The target was At5g61220, a small, largely helical protein from the plant family Brassicaceae. The site lay across its helices, taking in Y29 to R33 on one and Q60 to Y71 on another, along with loop residues F21 to D23 and Y74 to K77. The binder was a 70-residue miniprotein with two helices and a tail.

Target sequence: MVSSSEVLSLCRALLRAGRQFPDYNIREYSKRRTLDGFRMNKNLTDPSKVTEAYAEAKKQLFVAERVLKVYLAYPPKTKNIMEVKLQ

Starting binder: DSYEYIYFLRFIEKIIFRLEEYIEELAGSDSKKDKKLYKKIVADLEILQKDFESLQAKYYSGSFFFLFNN

A model of the two together, with the target as the first chain:
């Protein structure tokens, strides 16, 4: 059974990961989705649905952290003109 | 909401492209340091490609992304 402490800890970790993305749209998107997801899971009463939601969110955290780690490890060799303009 | 998933997928695609550029440049080097880096980048690329495919499949199926419950 997933505790409320575990859910809160996961929510904080997702918010922390989401703040590290360089793209404004991704930062705002991840913040909104994380908070919305936390609110929806707070209302769930079925333990198996809570467990499924927690496991899925944990997978998403692992992906986000992995993507960030790779992004930070490999700076651009040359700037893409499109990336420069989108900034 | 479906357009917002695309931002993250595009971000991963940009990283994949960057890793492919590194691989191409390093493939011509005889340096032991560069060969070690090449292997690491290939491993990271494989992981990101699997992540991208998994997220893309969830996008098409309408499944969760970043704690979504529909």
């Amino acid at each position: 059974m997933v505790s409320s402490s575990e859910v809160l800890s996961l929510c904080r970790a997702l918010l922390r990961a989401g703040r590290q993305f360089p793209d404004y749209n991704i930062r705002e998107y991840s913040k909104r989705r994380t908070l919305d997801g936390f609110r929806m899971n707070k209302n769930l009463t079925d333990p198996s649905k809570v467990t499924e939601a927690y496991a899925e969110a944990k997978k998403q955290l692992f992906v986000a952290e992995r993507v960030l780690k790779v992004y930070l490890a490999y700076p651009p060799k040359t700037k893409n003109i499109m990336e420069v303009k989108l900034q | 909401d479906s357009y917002e998933y695309i931002y993250f997928l595009r971000f991963i695609e940009k990283i994949i492209f960057r890793l492919e550029e590194y691989i191409e440049e390093l493939a011509g080097s005889d340096s032991k340091k560069d060969k070690k880096l090449y292997k690491k980048i290939v491993a990271d690329l494989e992981i990101l490609q699997k992540d991208f495919e998994s997220l893309q499949a969830k996008y098409y199926s309408g499944s969760f992304f970043f704690l979504f419950n529909n």

All structures and outcomes here came from a prediction model, not from measurement, and real binding may differ. Each variant was compared with the template, meaning the best design so far. Edited residues are always the binder's, and the residues they touch are the target's.

The first variant made F65E and F68Y in the tail, where F65 had grazed Y29, R33 and Q60, and F68 had grazed R33. With these edits, the predicted complex was weaker. Neither new residue held a contact, and the tail's backbone hydrogen bonds to Q60 disappeared, suggesting that added polarity unsettled it.

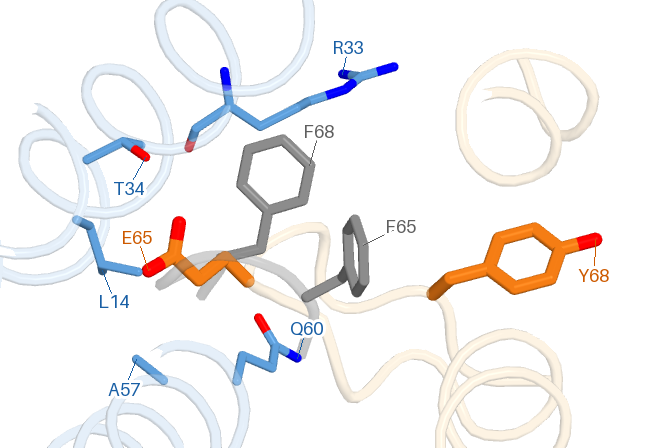
F68Y and F65E near target R33 and Q60, with the old binder laid onto the new pose, old side chains gray, new ones orange and target residues blue. Throughout, dashed lines are the polar contacts of just the one model drawn; the text counts only contacts that most of the models share.

Next came F11Y, R18S, I41Y and L48Y. F11 had nestled among F21, P22, I26, V67 and Y71, while R18 lay along Y71 and Y74 to P76, hydrogen-bonding to the Y74 backbone. I41 had touched Y74, and L48 had touched V67 and V70. Predicted binding was much weaker. The model could not place the binder reliably, so no single edit could be blamed.

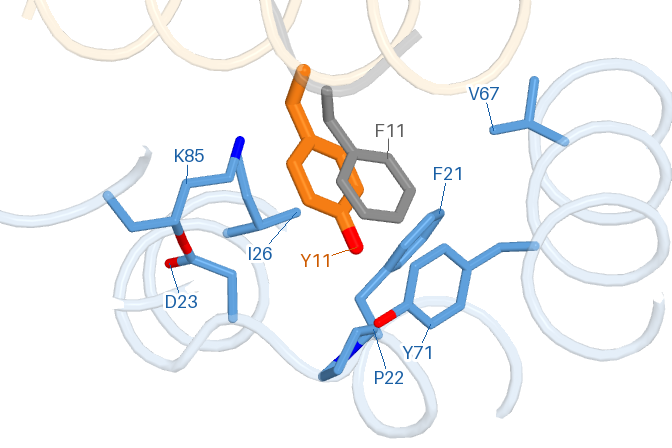
F11Y among target F21, P22, I26, V67 and Y71.

D44L and F64Y replaced an aspartate that touched V70 and hydrogen-bonded to Y74, and a phenylalanine whose backbone bonded to Q60. The predicted direction for binding was downward. L44 only brushed V70 and Y74, Y64 made no lasting contact, and binder R18 and Y22 lost their bonds to the target's backbone. Leucine cannot replace aspartate's hydrogen bond, which may have loosened this region.

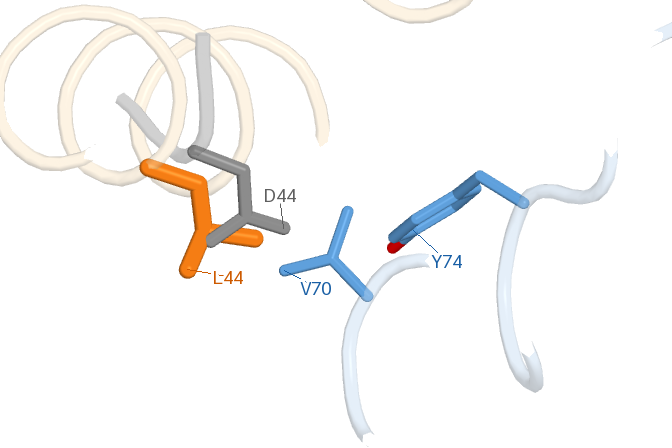
D44L beside target V70 and Y74.

K14Y and L48F changed a lysine with no stable contact and the leucine against V67 and V70. The modelled outcome for engagement of the target was a large loss. Y14 reached M82 and F48 kept both valines, while binder D44 slipped off V70. The ring at 48 may have crowded its neighbors, but the contacts did not explain so large a drop.

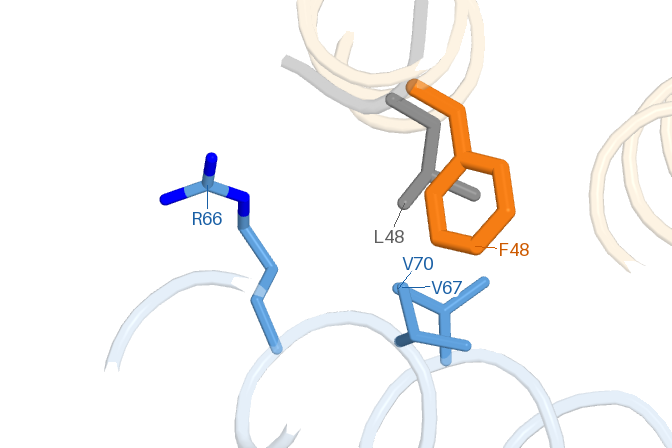
L48F against target R66, V67 and V70.

Another variant combined K14R, K40T, L48M and D51M. K14 had been free, K40 hydrogen-bonded to Y74, L48 met both valines, and D51 touched V63 and formed a salt bridge with R66. It came out with a loss in predicted affinity. R14 stayed free, T40 hardly reached Y74, and M48 kept only V67. M51 touched V63 and R66 but could not pair charges. Binder D44 picked up a bridge to R66, apparently too little to compensate.

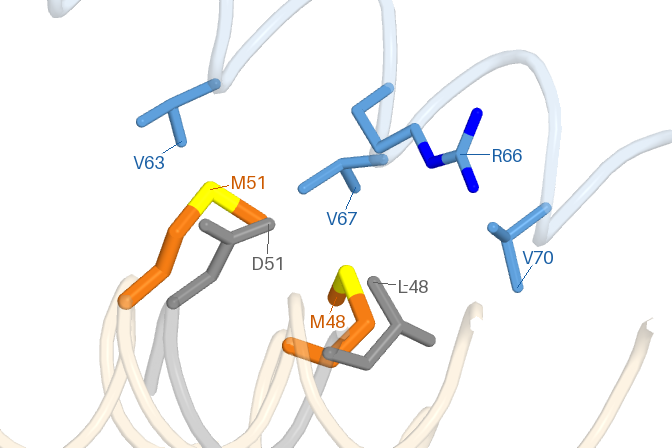
D51M and L48M beside target V63, R66, V67 and V70.

F8Y and I15V altered the first helix, where F8 had rested on F21, I26 and V67, and I15 on Y71. Following these edits, the binder was predicted to bind more strongly. Y8 kept F21 and I26, and V15 met V70 as well as Y71, although the tail lost its backbone bonds to Q60. The smaller valine perhaps let the helix settle better, but neither edit was tested alone. This variant became the template.

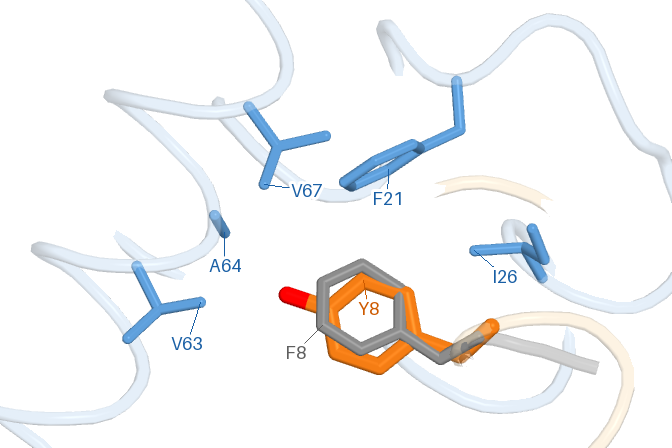
F8Y near target F21, I26 and V67.

F11Y, E21D, Y22F and L48M followed. F11 had occupied its hydrophobic pocket, E21 touched K77, and L48 touched R66, V67 and V70. Y22 lay against Y74 and K77 and bonded to the P75 backbone. With these introduced, the modelled complex was far weaker. Y11 exchanged P22 and Y71 for D23, D21 lost K77, F22 kept only Y74, and M48 preserved its contacts. A hydroxyl is costly to bury and may have displaced the ring at 11.

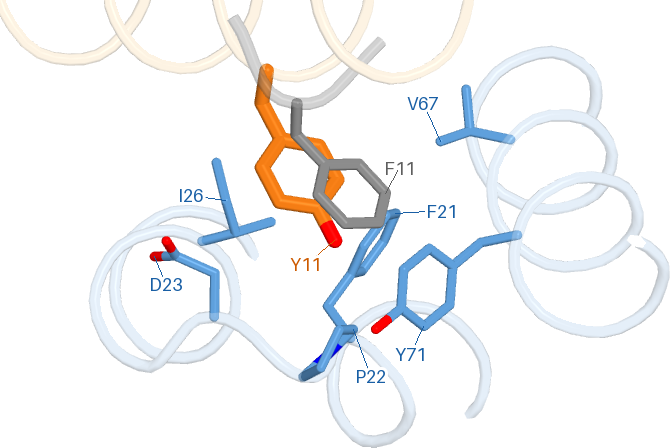
F11Y with target F21, D23, I26, V67 and Y71.

Then came E4I, R18Y, K40Q and L48V. E4 had touched Y29 and paired with R32, R18 now rested on P76, K40 bonded to Y74, and L48 spanned R66, V67 and V70. Expected binding afterward was much weaker. I4 lost the salt bridge, Q40 the hydrogen bond, and V48 everything but V70. Y18 lay along Y74 to P76 and bonded to the P75 backbone, but this seemingly could not offset the losses.

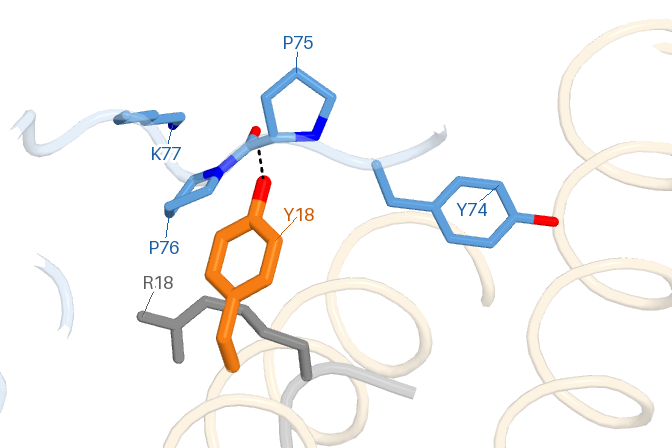
R18Y along target Y74 to K77.

R18A, L19S, D51A and F64M replaced residues that had touched, respectively, P76, V70 and Y74, V63 and R66, and, faintly, R33. The computed direction for binding was steeply downward. No trustworthy arrangement emerged, plausibly because hydrophobic packing and a salt bridge were stripped away together.

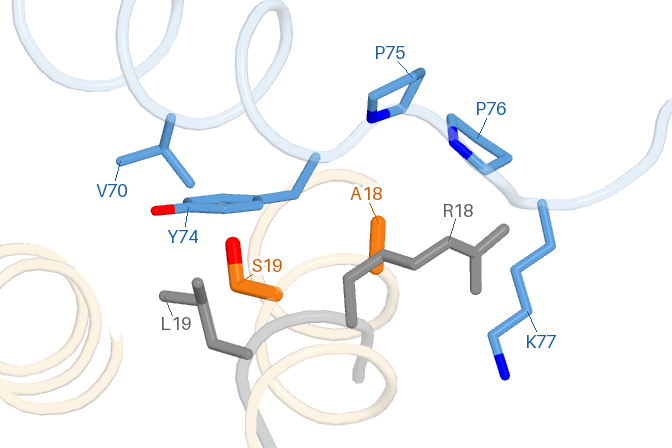
R18A and L19S near target V70 and Y74 to K77.

Y5V and R18L changed residues that lay against Y29 and P76, respectively. The result for predicted engagement was a large loss. V5 still met Y29, and L18 covered Y74 to P76, so contacts alone offered no explanation. Every variant so far that replaced R18 had fared much worse, hinting that its long, charged side chain mattered, though it was never changed alone.

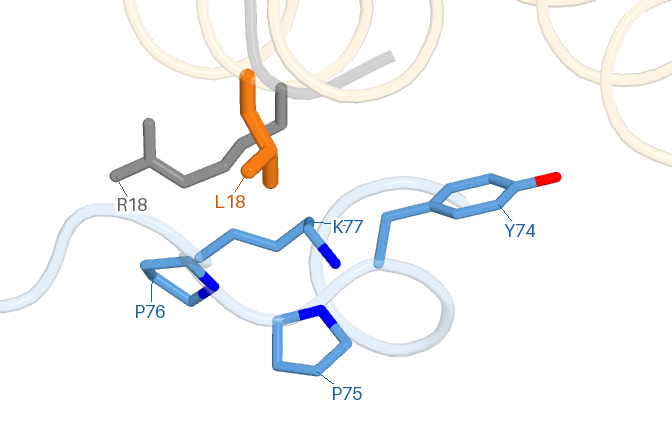
R18L along target Y74 to K77.

Y8F and K14R restored phenylalanine where tyrosine had touched F21 and I26, and changed the unengaged lysine. Against the target, this variant showed a loss in computed affinity. F8 kept F21 but traded I26 for V63 and A64, while R14 formed a salt bridge with D23. The hydroxyl at 8 may have helped orient the ring, although K14R could also have been responsible.

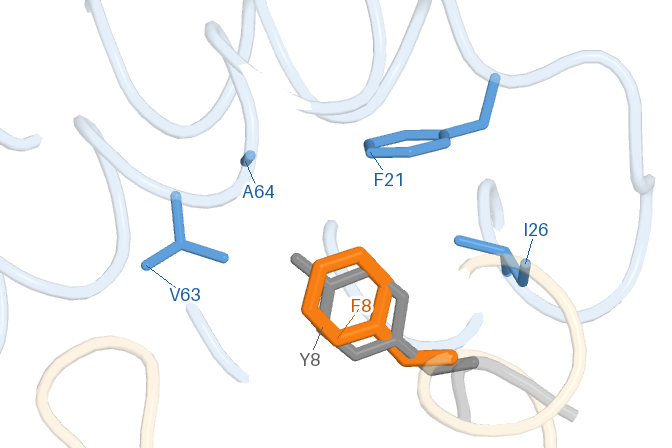
Y8F among target F21, I26, V63 and A64.

D44G and I47A shortened residues that had touched V70 and R66, respectively. Afterward, the binder was expected to bind more weakly. G44 made no lasting contact, A47 still met R66, and binder Y22 lost its bond to P75. Glycine offers no side chain and tends to destabilize helices, and either could have contributed.

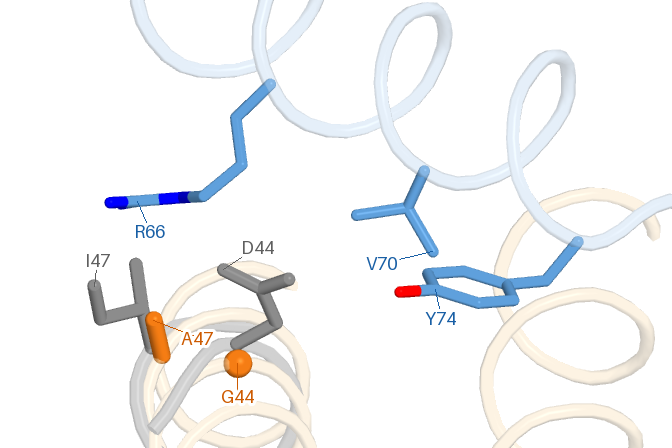
I47A and D44G near target R66, V70 and Y74.

The next edits were Y5W, F11W, L19I and L55A. Y5 had touched Y29, F11 filled its pocket, L19 met V70 and Y74, and L55 skimmed Q60 and V63. With these in place, the predicted complex was far weaker. The binder's position became uncertain. Tryptophan may have been too large for the pocket, though the other edits clouded that reading.

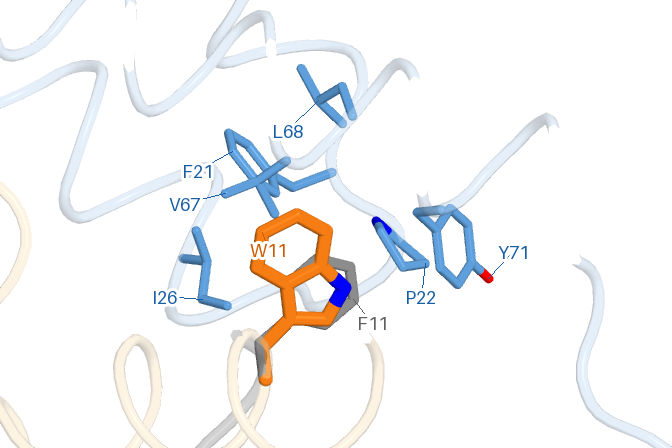
F11W near target F21, I26, V67 and Y71, with the variant laid onto the earlier design's pose.

D1E, Y5F, V15I and D44E were chemically conservative edits. D1 had paired with R32, Y5 touched Y29, V15 touched V70 and Y71, and D44 touched V70. Modelled binding after them was weaker. E1 lost the salt bridge, F5 and E44 merely grazed their partners, and I15 kept both contacts. Small mismatches in reach probably added up.

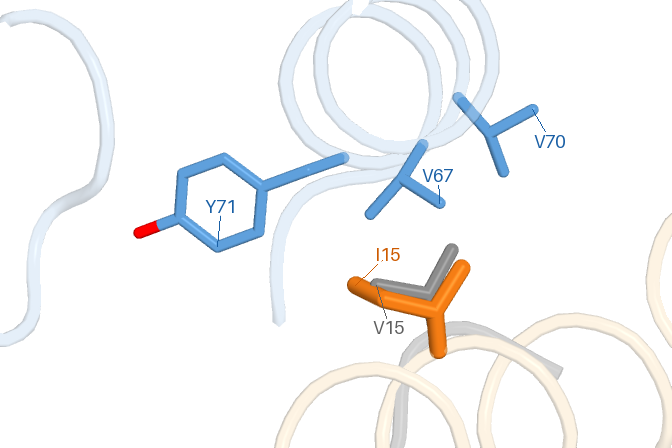
V15I beside target V67, V70 and Y71.

F66L and L67F swapped neighboring tail residues, neither of which held a stable contact in the template. The predicted trend in binding was upward. L66 lay against Y29, S30 and R33, and its backbone bonded to R33. F67 reached L14, S30 and Q60, with backbone bonds to A57 and Q60. Binder F65 and F68 also gained backbone bonds, though Y5 left Y29. The swap apparently matched side-chain shapes to the surface and anchored the tail, and it was carried into the template.

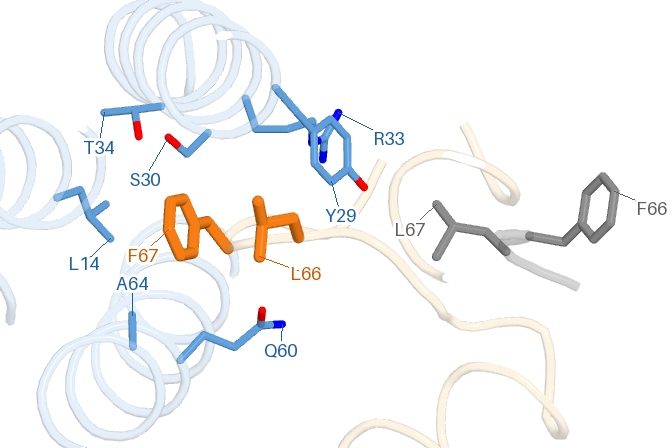
L67F and F66L near target L14, Y29, S30, R33 and Q60, with the old binder laid onto the new pose.

Y3S, I6L, Y7N and Y22R came next. Y3 and I6 had no regular partners, Y7 skimmed I26, and Y22 lay along Y74, P75 and K77, bonding to the P75 backbone. The outcome for modelled engagement was an improvement. S3 and L6 stayed free, N7 brushed D23, N25 and I26, and R22 only grazed Y74. Binder R18 took over the P75 bond and reached K77, perhaps using the room tyrosine had vacated. All four edits joined the template, with no way to divide the credit.

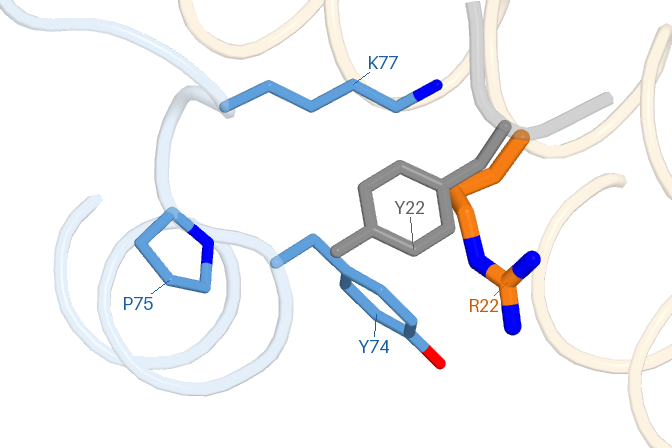
Y22R beside target Y74, P75 and K77.

V15E and D44F replaced the valine against V70 and Y71 and an aspartate that now only skimmed V70. This variant showed a large loss in predicted affinity. E15 sat against V67 and Y71, F44 touched R66, K69 and V70, and binder R18 left P75 and K77. Burying a charge against hydrophobic residues was a likely cost, although D44F may have contributed.

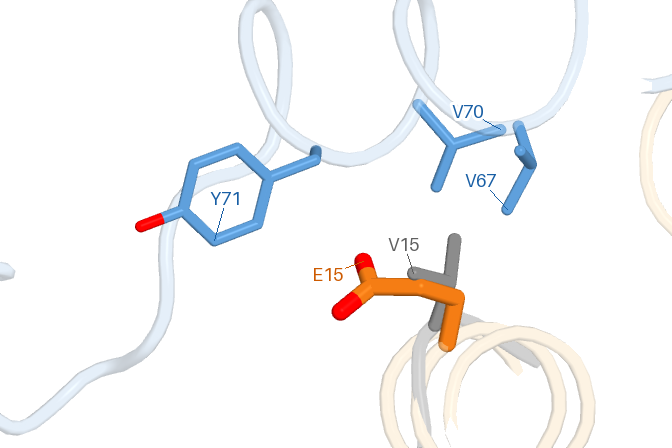
V15E against target V67, V70 and Y71.

The best design therefore carried Y3S, I6L, Y7N, F8Y, I15V, Y22R, F66L and L67F. It was predicted to bind far better than the starting binder, with a confidently modelled interface.

Final binder: DSSEYLNYLRFIEKVIFRLEERIEELAGSDSKKDKKLYKKIVADLEILQKDFESLQAKYYSGSFFLFFNN

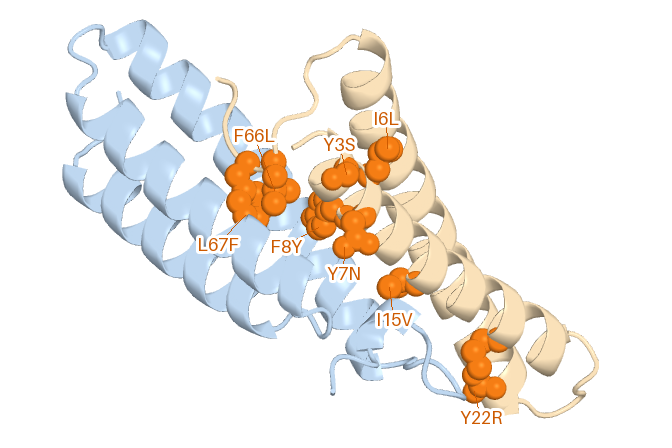
The final complex, with the target pale blue, the binder pale orange and side chains that differ from the start as orange spheres.

For this target, the predictions favored a hydrophobic center of well-matched size: binder F11 in the pocket lined by F21, I26, V67 and Y71, Y8 against F21, and I12, V15, L19 and L48 covering the stretch from V67 to Y74. At the edges, they favored binder R18 along the Y74 to K77 loop, and acidic E4, E25 and D51 facing target R32, K77 and R66, with binder K58 opposite E56. In the tail, they favored L66, F67 and F68 against the surface around target L14 and Y29 to G37, with the backbone bonded to R33, A57 and Q60.

The predictions argued against a hydroxyl or extra bulk at binder position 11, a charge at 15, a more polar 65 and 68, and replacing R18, D44 or L48. Since edits always came in groups, these are recurring or plausible patterns rather than isolated effects. Extra contacts alone did not ensure a better prediction.